The target is large ribosomal subunit protein bL9 from Halothermothrix orenii.

Target sequence: MKVILKKDVKKLGKKGDVVSVSDGYARNYLIPRGLAEEATRGNITQLKEKEKIKEKKHQQKIEEARDMASKLEKEKFVIKVKSGENGRLFGSVTTKDIAETVKKAGYKIDKRKIDLDDNIKALGTYRVPVKIFEDVVATLKIQVVEA

Starting binder: SIPMTPDLEDKLNDIFMRHYAKGQTRVTEASLRRIIEMARELRRRGEITGDEAAVIIRAIRELYPLAQ

Here is the predicted structure of the unmutated complex.
Amino acid sequence: MKVILKKDVKKLGKKGDVVSVSDGYARNYLIPRGLAEEATRGNITQLKEKEKIKEKKHQQKIEEARDMASKLEKEKFVIKVKSGENGRLFGSVTTKDIAETVKKAGYKIDKRKIDLDDNIKALGTYRVPVKIFEDVVATLKIQVVEA
Amino acid sequence: SIPMTPDLEDKLNDIFMRHYAKGQTRVTEASLRRIIEMARELRRRGEITGDEAAVIIRAIRELYPLAQ
């Protein structure tokens, strides 16, 4: 008998898997426990529809991330700070400062996903990678200038 | 009494899978006694504790409350 798992079951599979099991096991344990449902043509069709929707939503997230990365890479983000005579900062520019500047420009990024080895301690132009979603990375153009 | 842990739930699933692997299709009083005895056999082998066996057996009885 084929069943669609409603929950992960060790040795059988993960939620959503269609597995073949003995009739007694399905009818007397898996189905009454809510661990599985009978794999009818209708249930299999609904499962396939849900999988297609899930994949489409995932692809939409990837596309949105790529679009955002493209927009971010086209912009120059200016951070105004106090500096000394030789262009060295009194403090530093952190991932928090970068994330706030990007947010003011209308984009939401996670400061924890900004790849900054050392805080910025001098005026200049910097290329700073940020992970947007999965393998989608944007390289930010950060210009640190005297206020 | 101890709670039903994911590990104990896995052992419960395995007991039922093994019992019905032989082509049996119905739950009878004799089948439930055999399923409970499989849990007691795990205890005797030291694979589960006495307290763990009690939790599993209670879960079996709650699933299939046969009149006694």

All structures and effects on binding here are computed rather than measured, so they may be mistaken.

Step 1. How does the starting binder respond to N13->H and Y20->F in helix 1, with I35->V in helix 2?

Result: The calculation disfavors the set. Neither design has a reliable placement on the target, so contacts cannot explain the difference. The starting binder remains the parent, the best design so far, on which the next mutations are made.

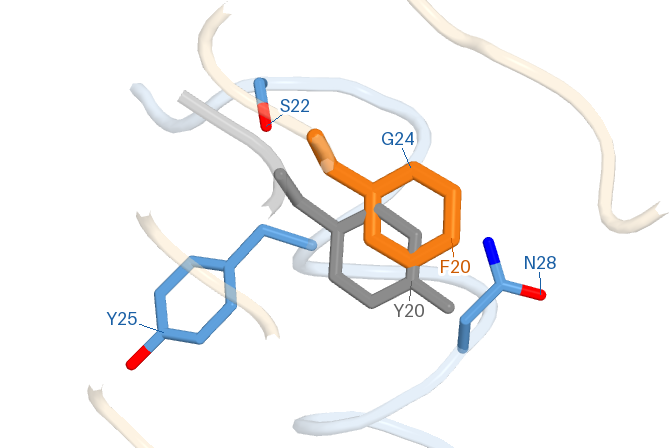
Binder Y20->F, with the old side chain in gray, the new one in orange, and target S22, G24, Y25 and N28 in blue. The close-ups each come from a single predicted structure, whose polar contacts are dashed; the text counts only contacts that most of the models share.

Step 2. What do L12->Y and Y20->L, both in helix 1, do to the parent?

Result: Predicted binding is weaker, and the parent stays. One position gains an aromatic ring and the other loses one, but with no dependable model of either complex, the cause is unknown.

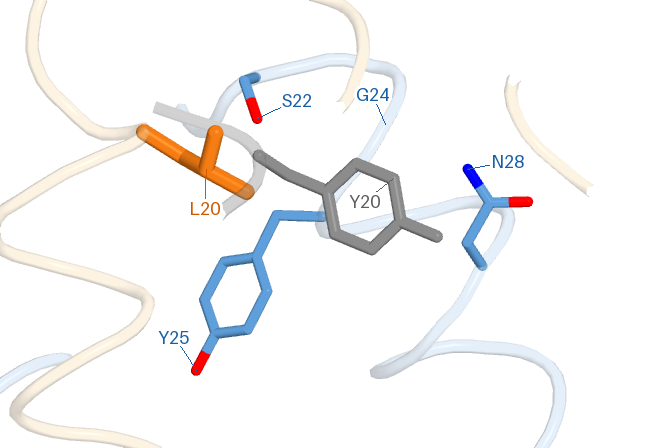
Binder Y20->L with target S22, G24, Y25 and N28.

Step 3. What follows from D10->E and F16->W in helix 1, plus Q24->L in a loop?

Result: The combination is predicted to be harmful and is dropped. How the binder sits on the target remains uncertain, leaving no contacts to compare.

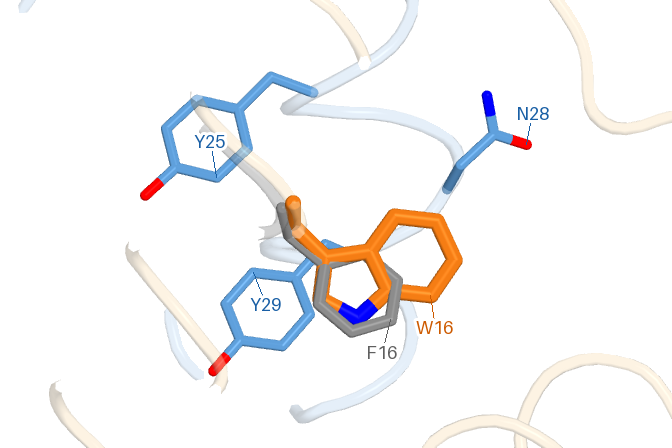
Binder F16->W with target Y25, N28 and Y29.

Step 4. How does F16->W fare when paired with Y64->L in helix 3?

Result: This pair is expected to reduce affinity and is discarded, again without a trustworthy interface. Both designs carrying W16 fall behind, though neither tests it alone.

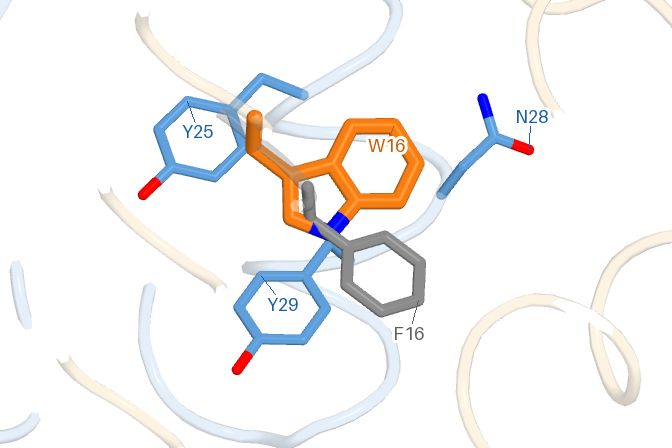
Binder F16->W beside target Y25, N28 and Y29.

Step 5. What is the effect of N13->S alone, in helix 1?

Result: Predicted binding is stronger, and this design becomes the parent. The binder now has a well-defined placement, in which S13 hydrogen-bonds to target Y25 and rests against target Y29. Serine probably suits the spot because it offers a hydroxyl on a side chain short enough to fit close to both rings.

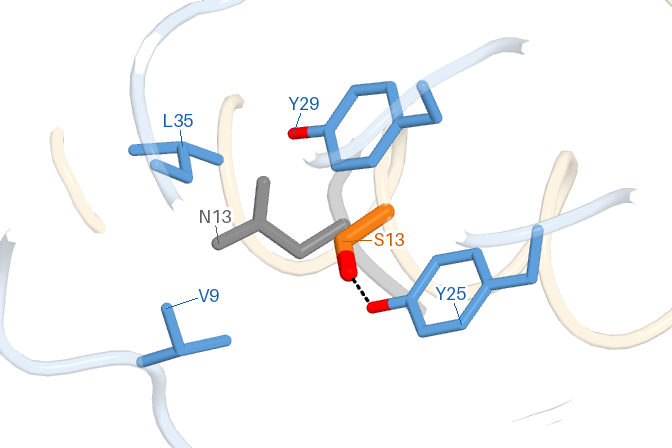
Binder N13->S with target V9, Y25, Y29 and L35.

Step 6. What happens with I2->L in a loop, together with D14->E and Y20->F in helix 1?

Result: The mutations are predicted to be harmless but bring no gain, so the parent stays. Binder position 2 makes no lasting contact in either form, and E14 keeps the salt bridge that D14 makes with target K11. Like Y20, binder F20 lies against target G24, Y25 and N28 and has a backbone hydrogen bond to S22. Elsewhere, binder E9 loses a hydrogen bond to target Y29 and its salt bridge with R33, and binder F16 leaves target N28, at no evident net cost.

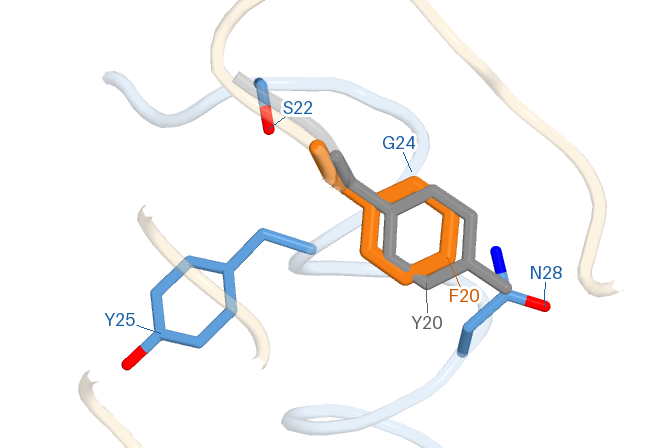
Binder Y20->F beside target S22, G24, Y25 and N28.

Step 7. How does E9->M, in helix 1, compare with the parent?

Result: It is disfavored by the calculation and is not kept. Binder E9 hydrogen-bonds to target Y29 and forms a salt bridge with target R33, whereas the M9 design cannot be placed reliably. Methionine has similar reach but no charge, which suggests that the carboxylate matters here.

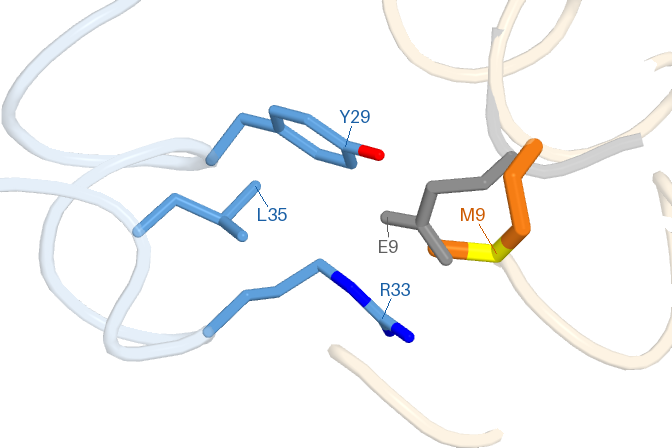
Binder E9->M with target Y29, R33 and L35.

Step 8. What does M17->Y, further along helix 1, do?

Result: Predicted binding is slightly weaker, so the parent is retained. Both side chains lean on target Y25. Binder Y64 gains a hydrogen bond to target N28, but binder D10 leaves target K10, binder L63 leaves target P32, and binder Y20 loses its backbone hydrogen bond to target S22. The stiffer side chain may shift the binder a little.

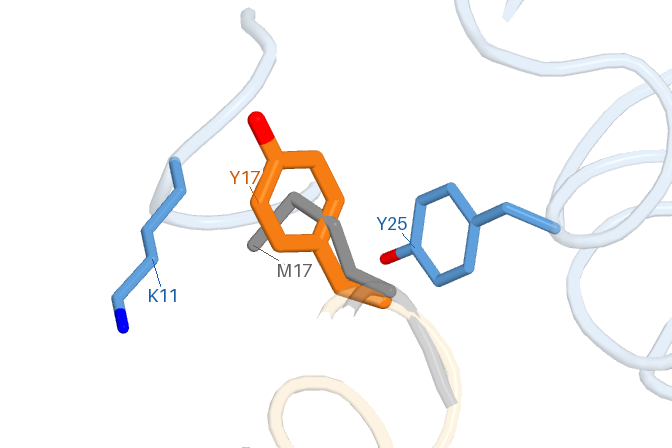
Binder M17->Y with target K11 and Y25.

Step 9. What comes of M17->Q in helix 1 with the loop mutations T25->S and V27->F?

Result: The set is expected to enhance affinity greatly, and all three pass into the new parent. Binder Q17 still touches target Y25. Binder S25 keeps the backbone hydrogen bond to target N28 but gives up threonine's contact with target D23. Binder F27 meets N28 as valine does, while binder Y64 loses its packing and hydrogen bond there. The broader ring of F27 may cover N28 better, but the contacts do not explain so large a gain, and no mutation can be credited alone.

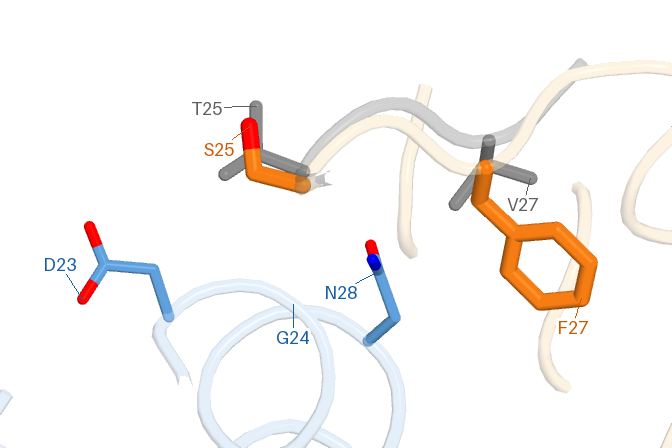
Binder T25->S and V27->F with target D23, G24 and N28.

Step 10. How does the parent respond to S13->E in helix 1?

Result: This mutation is predicted to be very harmful, and S13 stays. Glutamate keeps the hydrogen bond to target Y25 and the contact with Y29, and also presses against Y25. However, binder E9 loses a hydrogen bond to target Y29, and binder D10 separates from target K10. A long, charged side chain probably fits poorly in a space that suits serine, disturbing its neighbors.

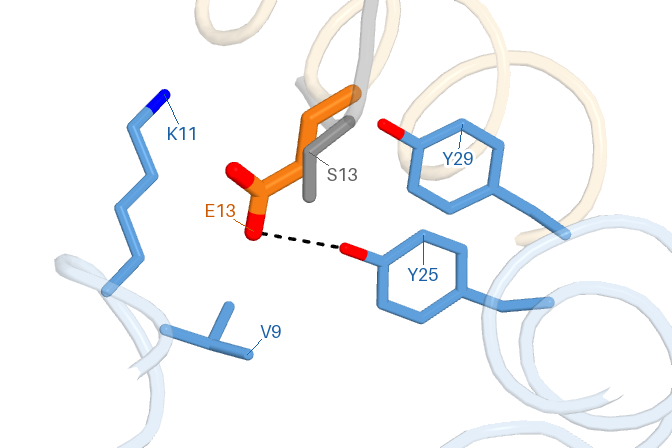
Binder S13->E with target V9, K11, Y25 and Y29.

Step 11. What is the outcome of M4->E in a loop, D10->W in helix 1 and A67->H in helix 3?

Result: Predicted binding is much weaker, and the set is dropped. Binder M4 grazes target R33 and binder A67 touches target N28, but neither replacement holds a contact. Binder W10 extends over target K11 as well as K10, and binder I2 reaches target R33. Lost are the salt bridge from binder D14 to target K11, a hydrogen bond from binder E9 to target Y29, and the packing of binder L63 against target P32. Replacing an acid with a bulky ring beside the lysines may contribute, though that change is not isolated.

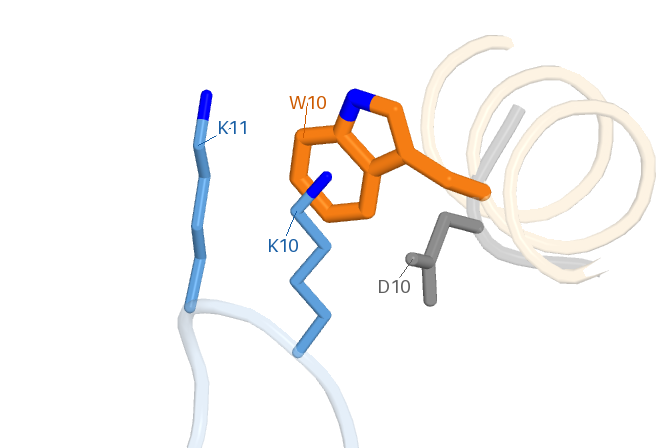
Binder D10->W with target K10 and K11.

Step 12. What about D10->E and Q17->W, both in helix 1?

Result: Expected affinity is about the same, and the parent stands. Binder E10 stays against target K10 and adds a salt bridge to it, while binder D14 loses its bridge to target K11. Binder W17 keeps the contact with target Y25 and also reaches V21. These gains and losses may cancel.

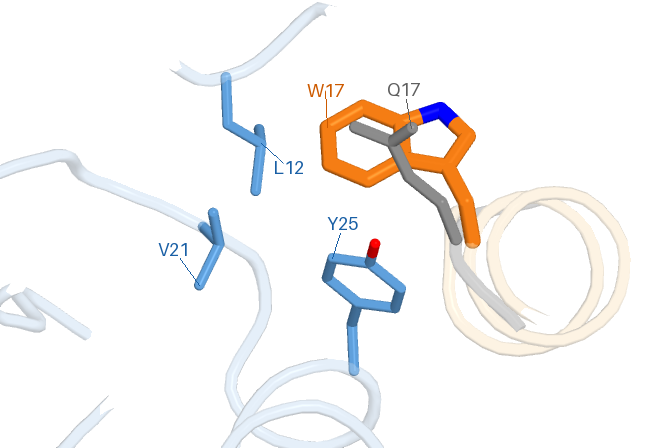
Binder Q17->W with target L12, V21 and Y25.

Step 13. How do E9->Y, L12->F and Q17->L, all in helix 1, affect the design?

Result: The calculation strongly disfavors them, and none is kept. In the parent, E9 bonds with target Y29 and R33, while binder L12 rests on target Y29 and binder Q17 on target Y25. The variant has no convincing placement. Losing the acid is a plausible cause, given step 7, but the other mutations may share responsibility.

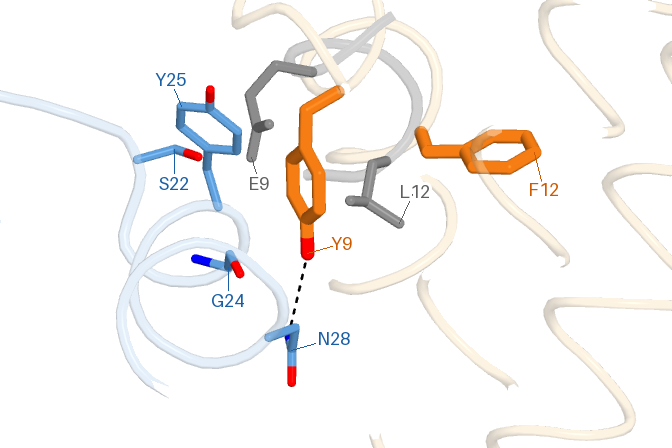
Binder E9->Y and L12->F, with the old binder overlaid on the new pose, and target S22, G24, Y25 and N28.

Step 14. What do D7->E and Q17->M in helix 1 bring?

Result: They are predicted to be slightly helpful, and both enter the parent. Binder position 7 has no persistent contact either way, and the restored M17 touches target Y25 just as Q17 does. Nonpolar methionine may suit that ring better, although the contacts do not settle which mutation helps. The reversal also suggests that the gain in step 9 comes from the loop pair.

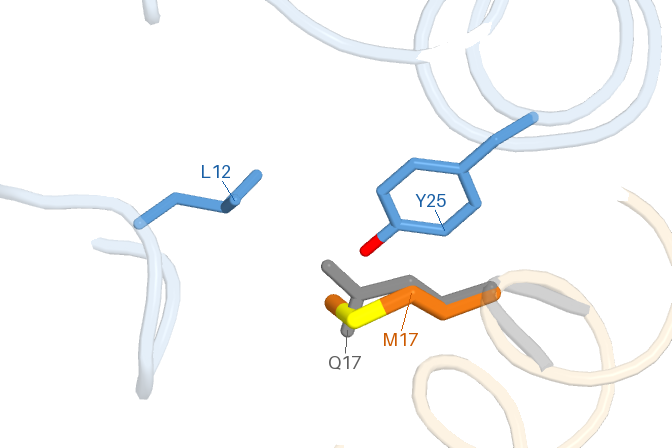
Binder Q17->M with target L12 and Y25.

Step 15. What happens with M17->W in helix 1 and Q24->N in the following loop?

Result: Predicted binding is essentially unchanged, so the parent stays. Binder W17 again adds target V21 to its contact with Y25, while binder N24 loses glutamine's faint touch on target G24. Binder D10 trades packing for a salt bridge with target K10, binder S25 meets target D23, and binder E9 loses its backbone hydrogen bond to target Y29. Tryptophan's extra reach again comes with no net benefit.

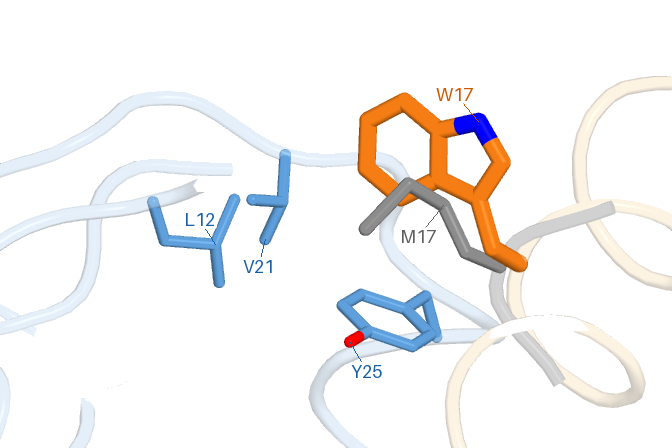
Binder M17->W with target L12, V21 and Y25.

Step 16. How does Y20->F in helix 1 fare alongside F27->T in the loop?

Result: The pair is expected to reduce affinity sharply and is not adopted. Binder F20 keeps the contacts with target S22, G24, Y25 and N28, except for the hydrogen bond that Y20 makes to N28 in this parent. Binder T27 hydrogen-bonds to N28 in place of the ring's packing. Binder L66 leaves target P32, and new interactions of binder D10, S25 and Y64 with target K10, D23 and N28, respectively, do not compensate. Since Y20->F is tolerated in step 6, losing F27 seems the likelier cause, but that earlier parent has no Y20 hydrogen bond to N28 to lose.

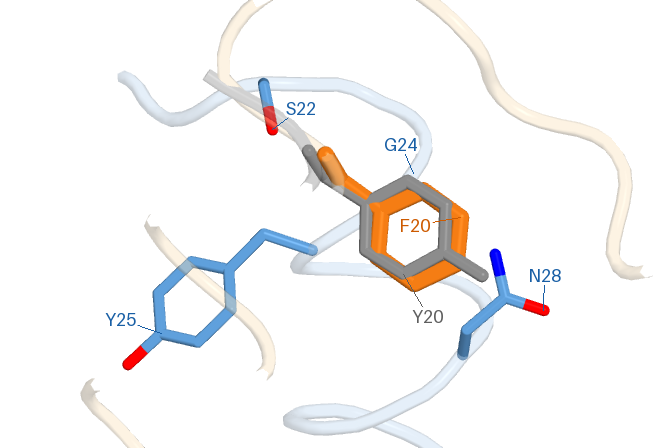
Binder Y20->F with target S22, G24, Y25 and N28.

The best design overall comes from step 14. It carries D7->E, N13->S, T25->S and V27->F, and its predicted binding is far stronger than the starting binder's.

Final binder: SIPMTPELEDKLSDIFMRHYAKGQSRFTEASLRRIIEMARELRRRGEITGDEAAVIIRAIRELYPLAQ

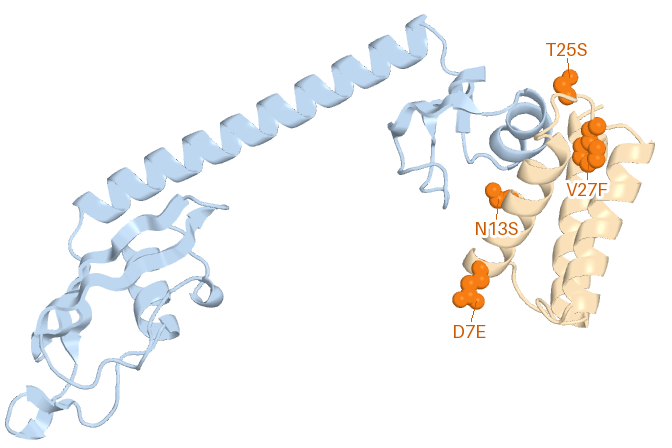
The final complex, with the target in pale blue, the binder in pale orange, and side chains that differ from the start as orange spheres.

The predictions favor a binder whose helix 1 covers target Y25, N28 and Y29, using a small hydrogen-bonding serine at position 13 among the nonpolar or aromatic L12, F16, M17 and Y20. Acids meet the nearby positive charges: binder E9 at target R33, and binder D10 and D14 at target K10 and K11. In the binder's loop, the favored pair is S25, with its backbone hydrogen bond to target N28, and aromatic F27 against the same residue. Binder L63 and L66 add nonpolar cover for target P32.

Binder position 17 appears fairly tolerant, accepting methionine, glutamine or tryptophan, with tyrosine slightly disfavored. The predictions argue against glutamate at 13 and against replacing the acid at 9. Less certainly, because these mutations come in groups, they also argue against tryptophan at 10 or 16, and against giving up the F27 ring together with the Y20 hydroxyl.